# Side-chain replacements in a minibinder against MsrA

The starting design is an 89-residue helical minibinder that lays its second and third helices against bacterial peptide methionine sulfoxide reductase MsrA. All structures and effects described here are predictions, untested by experiment.

Target sequence: MKKTVYLAGGCFWGAEHFLKMIDGVLETTVGYANSRQASPSYQEVCTGDTDAAECVEVRYDPERVPLNDLLGLFFKIIDPTSIDRQGEDRGRQYRTGIYYTDPADETVIRDALERLSHDYTAPIAIETMPLQNFYNAEEYHQDYLVKNPGGYCHVPQGKFMIAKRYRNHAPESSAAPDILPFADRPAEEAKNLAE

Starting design: GANEEYLRDLQAIYEAIQEIRRMVARASPSDPRALREIRRAILRVIRMIGRFDRKHAALIKRAELDRKLMYVFYQFRRAVSLLNRLLEQ

Backbone model:
């Protein structure tokens, strides 16, 4: 069985690279979610005028990685309290988001966000709603960090090992992935990692 | 040749982006004329990239040229990010 969810976590180059390493993620596509303009270009999205988010379409096997686990891993690579930015990437297109097409996912997402909120004093700023639209980004954006291993990546290199080590059938809690978020680090530390 | 023209056109876009970054670096968030000039320069670069994409569509698909193109796109988004930081002041 395959399911799809749309995850906006800042620059989609790094977000895609992280998400595709997770056991049970079958395919990723980067693009522009919830755009006011059809088929926007990368440069148009960069202006903020389209209101689109840089986003990863994630096709996954929920028996290998349940949505709740996928979201827990996704939370490791974002500052969930940041508004319209991740690290040094500033703009409306870099807002965080979880967009769904299956209404049954709404409860799982809401519960995951409630649990996440206990780790923060600032409000969770992740935009959560049904997907309105998604337009594939240009081909040169797909699998960017596979094609360009030394390219820009906003995700700290140590985080990729979290994705690589994930296994669904670990004993209860005793081998669970580290679900503590990026934002437990001071903002200064997170900014330095983005450089 | 075609590759040389591609690289010259890409270089022109890169230089226009670097000028935007310099404009942002010297601008005050309380100077609306400077901000309008920066926005106008951004729109000009978007048009340059549109013409570039149409002119060089076949070469853009070649893998060996993607790195330079993507570096230029990275610099463009960085220039806009710097403007957005200025506007948060």
């Amino acid at each position: 069985m395959k399911k799809t969810v749309y995850l906006a976590g800042g620059c989609f180059w790094g977000a895609e690279h992280f998400l595709k390493m997770i056991d049970g993620v079958l395919e990723t596509t980067v693009g522009y979610a919830n755009s006011r303009q059809a088929s926007p270009s990368y440069q148009e999205v960069c202006t903020g005028d389209t209101d689109a988010a840089e986003c990863v379409e994630v096709r996954y096997d929920p028996e290998r990685v349940p949505l709740n686990d996928l979201l827990g891993l996704f939370f490791k690579i974002i500052d969930p309290t940041s508004i319209d930015r991740q690290g040094e990437d500033r703009g409306r297109q870099y807002r965080t988001g979880i967009y769904y097409t299956d209404p049954a996912d709404e409860t799982v997402i809401r519960d995951a966000l409630e649990r996440l909120s206990h780790d923060y004093t600032a409000p969770i700023a992740i935009e959560t709603m049904p997907l309105q639209n998604f337009y594939n980004a240009e081909e040169y954006h797909q699998d960017y960090l596979v094609k360009n291993p030394g390219g820009y990546c906003h995700v700290p290199q140590g985080k990729f090992m979290i994705a690589k080590r994930y296994r669904n059938h670990a004993p209860e809690s005793s081998a669970a992935p580290d679900i503590l978020p990026f934002a437990d680090r001071p903002a200064e530390e997170a900014k330095n990692l983005a450089e | 040749g075609a590759n040389e023209e591609y690289l010259r056109d890409l270089q022109a876009i890169y230089e226009a982006i670097q000028e935007i970054r310099r404009m942002v670096a010297r601008a005050s968030p309380s100077d609306p004329r400077a901000l309008r000039e920066i926005r106008r320069a951004i729109l000009r670069v978007i048009r340059m990239i549109g013409r570039f994409d149409r002119k060089h569509a076949a070469l853009i698909k070649r893998a060996e040229l993607d790195r330079k193109l993507m570096y230029v796109f990275y610099q463009f988004r960085r220039a806009v990010s710097l403007l957005n930081r200025l506007l948060e002041q």

On binder helix 2, I46 and I49 rest against target Q43. On helix 3, M70, F73 and Y74 meet an aromatic patch formed by target W13, Y42, Y140, Y144 and Y152. Binder R77 forms a salt bridge with target D89, while binder S81, N84, R85 and E88 gather around R90 in the same target loop.

## M to Y at position 70

With Y at position 70, predicted binding is far weaker than for the starting design. Binder M70 nestles among target W13, Y140 and Y144, whereas the mutant has no reliable pose. A rigid ring may not fit where flexible methionine does.

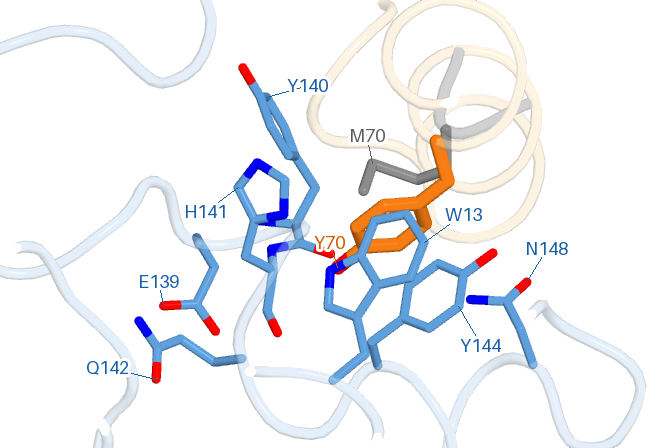
M (gray) to Y (orange) at position 70, overlaid on the earlier pose, with target W13, Y140 and Y144 in blue. Each close-up shows one of several predicted models, with close polar atoms joined by dashes; only those that persist from model to model count as bonds in the text.

## Y to I at position 74 and E to Q at position 88

As a result of these replacements, much predicted affinity is lost. Binder Y74 touches target Y152, and binder E88 pairs with target R90. The mutant cannot be placed confidently; losing the ring, the charge or both could be responsible.

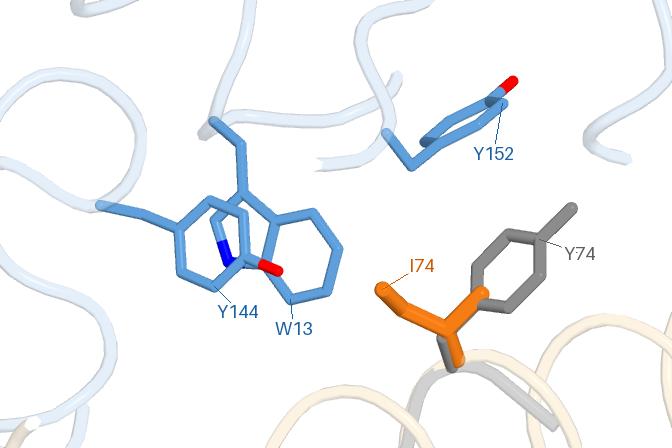
Y to I at position 74, overlaid near target W13, Y144 and Y152.

## N to L at position 84

When L is introduced at position 84, modelled binding is greatly improved. Leucine gives up asparagine's hydrogen bond to the backbone of target R90 but still lies against that residue, perhaps suiting its aliphatic stem. Among other shifts, binder R77 gains a hydrogen bond to target Y42, and binder R67 loses one to target N148. L84 is carried forward.

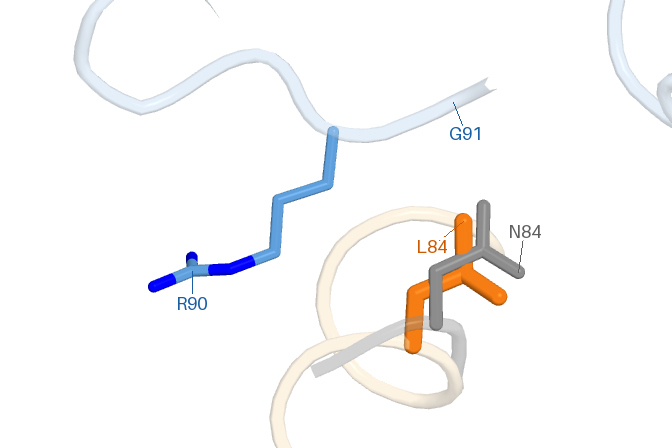
N to L at position 84, beside target R90 and G91.

## D to T at position 53 and F to L at position 73

With both in place, predicted binding is far weaker than for the best design so far. Binder D53 only grazes target Q43 and Y140, while binder F73 presses on target Y42 and Y140. The mutant's pose is uncertain, and this pair alone cannot separate the two effects.

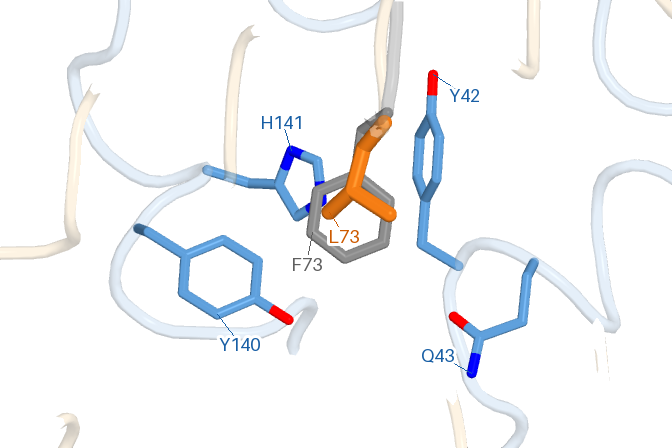
F to L at position 73, overlaid near target Y42, Y140 and H141.

## F to L at position 76 and R to W at position 85

These replacements bring a large loss of computed affinity. Binder F76 covers target Q43 and C46, and binder R85 lies along target R90. No dependable pose emerges, possibly because leucine covers too little or tryptophan crowds the loop.

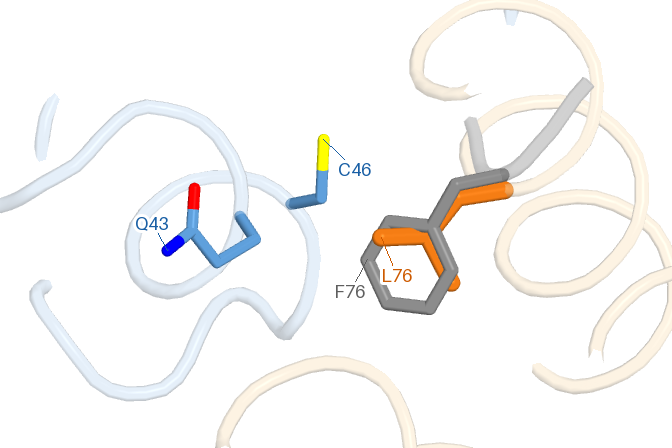
F to L at position 76, overlaid near target Q43 and C46.

## F to L at position 73 and L to N at position 84

When this pair is introduced, predicted binding is sharply weakened. Binder F73 contacts target Y42 and Y140, and binder L84 contacts target R90; the mutant has no convincing placement. Undoing the earlier gain at position 84 plausibly contributes.

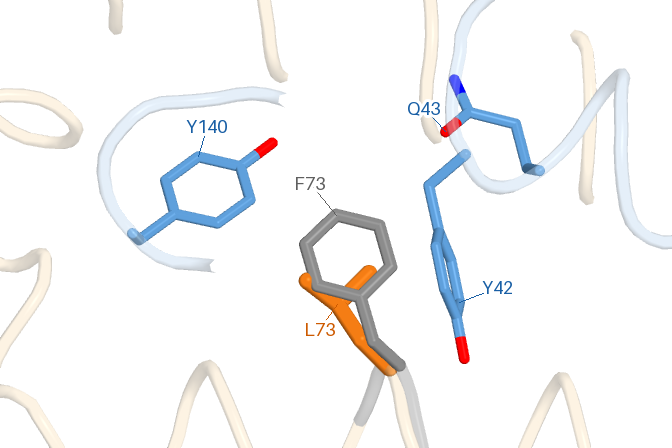
F to L at position 73, overlaid near target Y42, Q43 and Y140.

## L to Y at position 84

With Y at position 84, modelled binding is far weaker. Tyrosine keeps leucine's contact with target R90, reaches target G91 and hydrogen-bonds to the backbone of target T47. These added contacts do not explain the loss.

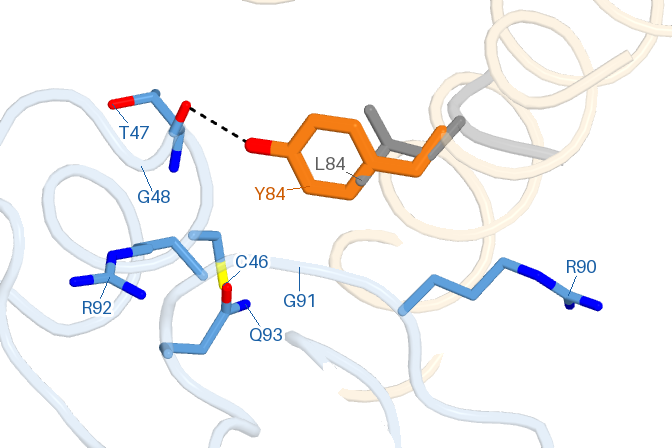
L to Y at position 84, with target T47, R90 and G91.

## I to L at position 49 and D to P at position 53

As a result of this pair, predicted affinity falls steeply. Binder I49 rests on target Q43, with binder D53 at the edge of the interface, but the mutant lacks a credible pose. Proline may disrupt helix 2, although leucine's different branching could also matter.

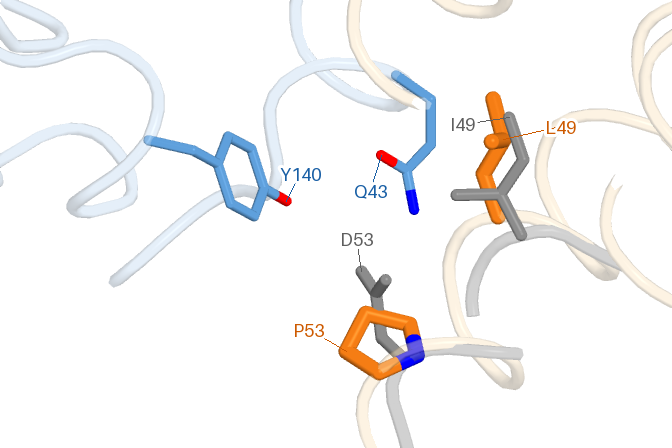
I to L at position 49 and D to P at position 53, overlaid near target Q43 and Y140.

## F to L at position 73

When L73 is introduced alone, predicted binding is improved. Leucine keeps the ring's contacts with target Y42 and Y140, and binder S81 gains a hydrogen bond to the backbone of target E88. The smaller side chain may let helix 3 settle better. L73 is kept, and its two earlier pairings now appear to suffer from their partner replacements, T53 and N84.

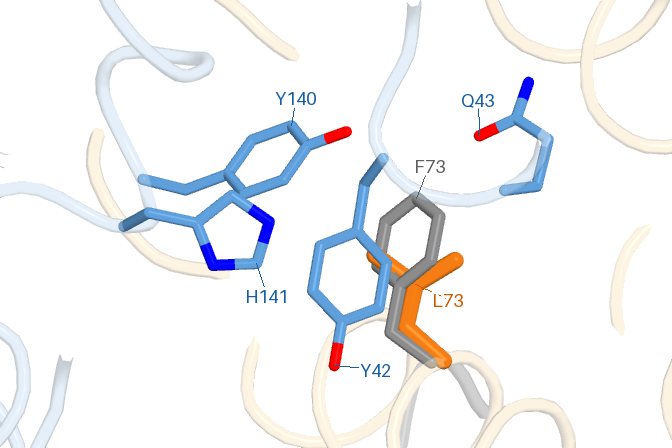
F to L at position 73, beside target Y42 and Y140.

## I to Y at position 49

With Y at position 49, computed binding is far weaker than for the best design so far. Isoleucine sits against target Q43, whereas the mutant cannot be positioned reliably. A large ring is probably hard to accommodate here.

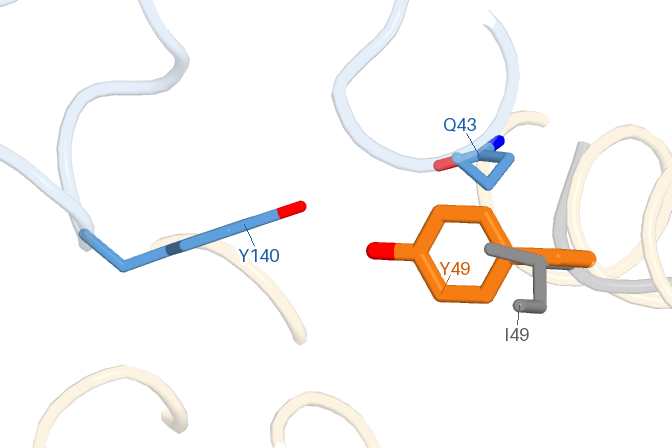
I to Y at position 49, overlaid near target Q43 and Y140.

## I to V at position 46 and L to F at position 69

As a result of these replacements, predicted affinity is gained. Each keeps its predecessor's partner: target Q43 for V46 and target Y140 for F69. Binder D53 now also leans on Y140. Aromatic pairing or a trimmer fit at Q43 may help, but neither is isolated. Both replacements are carried forward.

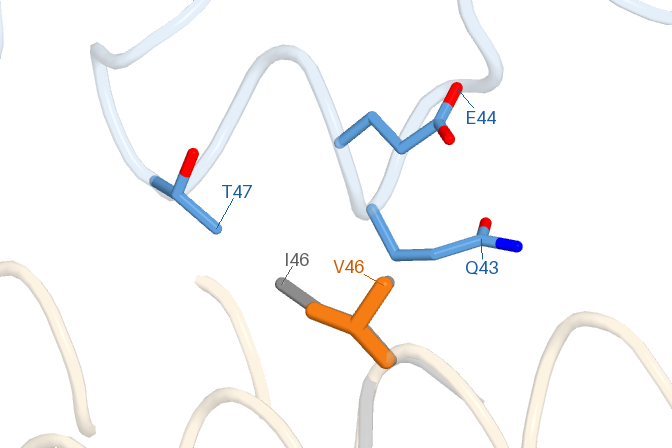
I to V at position 46, with the old binder overlaid on the new pose, near target Q43, E44 and T47.

## R to A at position 85

When A is introduced at position 85, modelled binding is essentially unchanged. Alanine still touches target R90 and removes a positive charge beside it, so the long side chain seems dispensable. The best design so far retains R85.

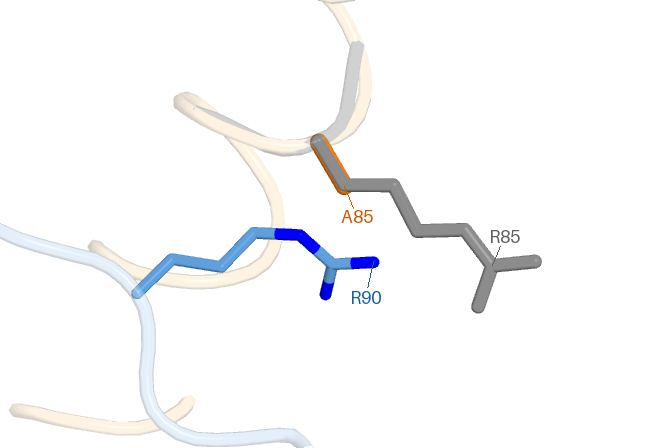
R to A at position 85, beside target R90.

## K to I at position 68 and F to L at position 76

With these two in place, predicted binding is far weaker, and the pose is unresolved. Binder K68 has no lasting target contact, whereas binder F76 covers target Q43 and C46. A second loss involving L76 suggests that the ring matters, though it is never replaced alone.

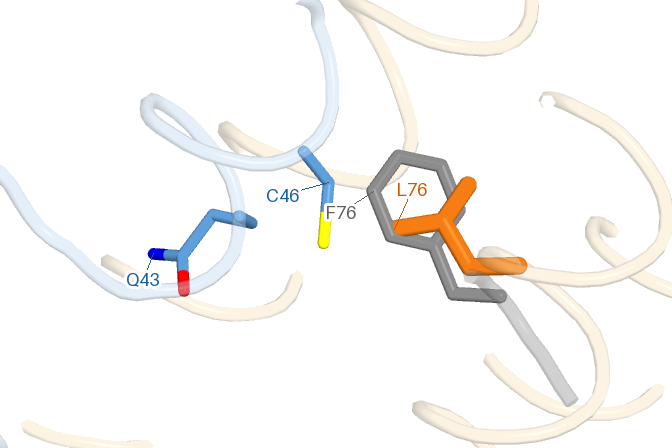
F to L at position 76, overlaid near target Q43 and C46.

## N to E at position 3 and L to N at position 84

As a result of this pair, computed affinity is neither gained nor lost. Binder position 3, on helix 1, makes no steady target contact either way. Binder N84 regains its hydrogen bond to the target R90 backbone, while binder S81 loses its bond to target E88. Neither replacement is kept.

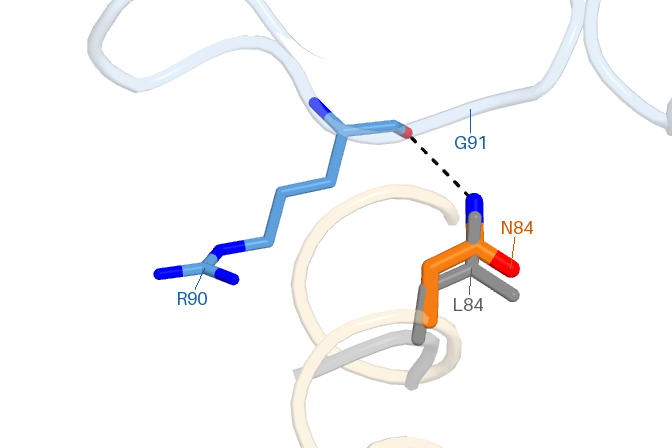
L to N at position 84, beside target R90 and G91.

## M to E at position 70 and L to K at position 84

When these charges are introduced, predicted binding is severely weakened, with no trustworthy pose. Binder M70 sits among target W13, Y140, H141 and Y144, where glutamate would likely be costly to bury. Lysine replacing L84 could also repel neighboring target R90.

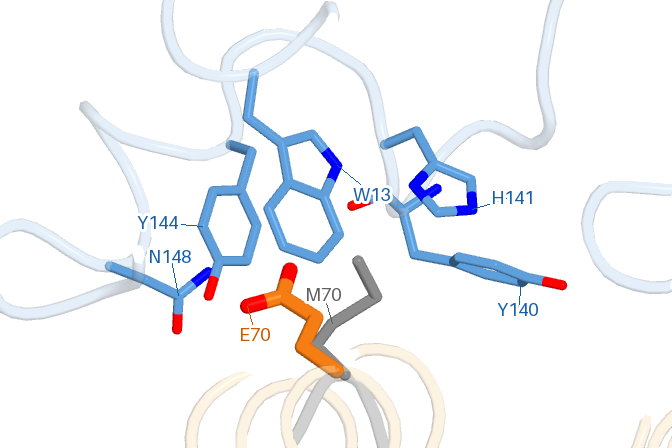
M to E at position 70, overlaid near target W13, Y140, H141 and Y144.

## L to N at position 84

With N84 alone, predicted binding is about the same as for the best design so far, which keeps L84. Again a hydrogen bond to the target R90 backbone appears as one to target E88 disappears. Leucine's earlier advantage seems to fade once V46 and F69 are present, for reasons the contacts do not reveal.

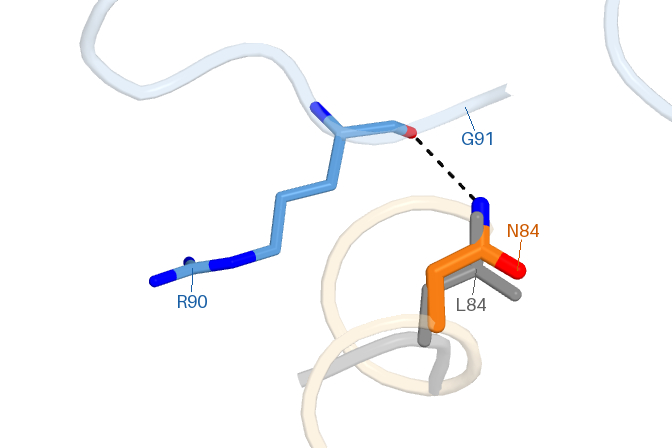
L to N at position 84, with target R90 and G91.

## The final design and the target's preferences

The best design overall carries V46, F69, L73 and L84. It has a confidently modelled interface and is predicted to bind far better than the start.

Final design: GANEEYLRDLQAIYEAIQEIRRMVARASPSDPRALREIRRAILRVVRMIGRFDRKHAALIKRAELDRKFMYVLYQFRRAVSLLLRLLEQ

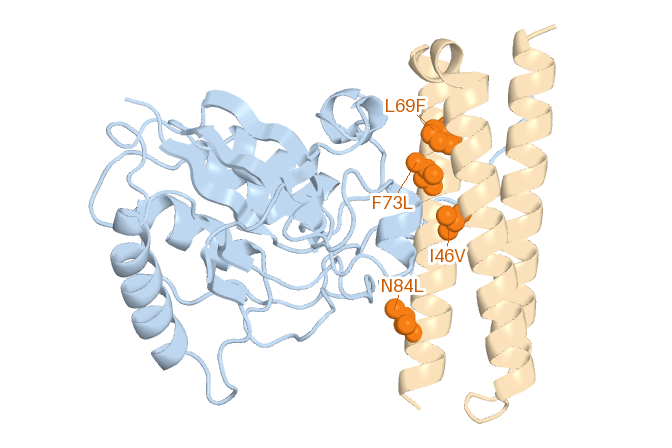
The final complex, with the target pale blue, the binder pale orange and side chains differing from the start as orange spheres.

The predictions favor hydrophobic side chains against the target's aromatic patch: flexible methionine at binder position 70, leucine over phenylalanine at 73 and, less certainly, rings at 69 and 74. Against target Q43, they favor compact branched residues at binder positions 46 and 49, and probably phenylalanine at 76.

The favored design also holds polar links from binder D53 to target Y140, binder R77 to target Y42, D89 and Y94, binder S81 to the target loop backbone, and binder E88 to target R90. Leucine is the most dependable choice at position 84, while position 85 tolerates alanine.

The predictions disfavor tyrosine at binder positions 49, 70 and 84. Paired replacements also argue, less directly, against threonine or proline at 53 and against combining glutamate at 70 with lysine at 84.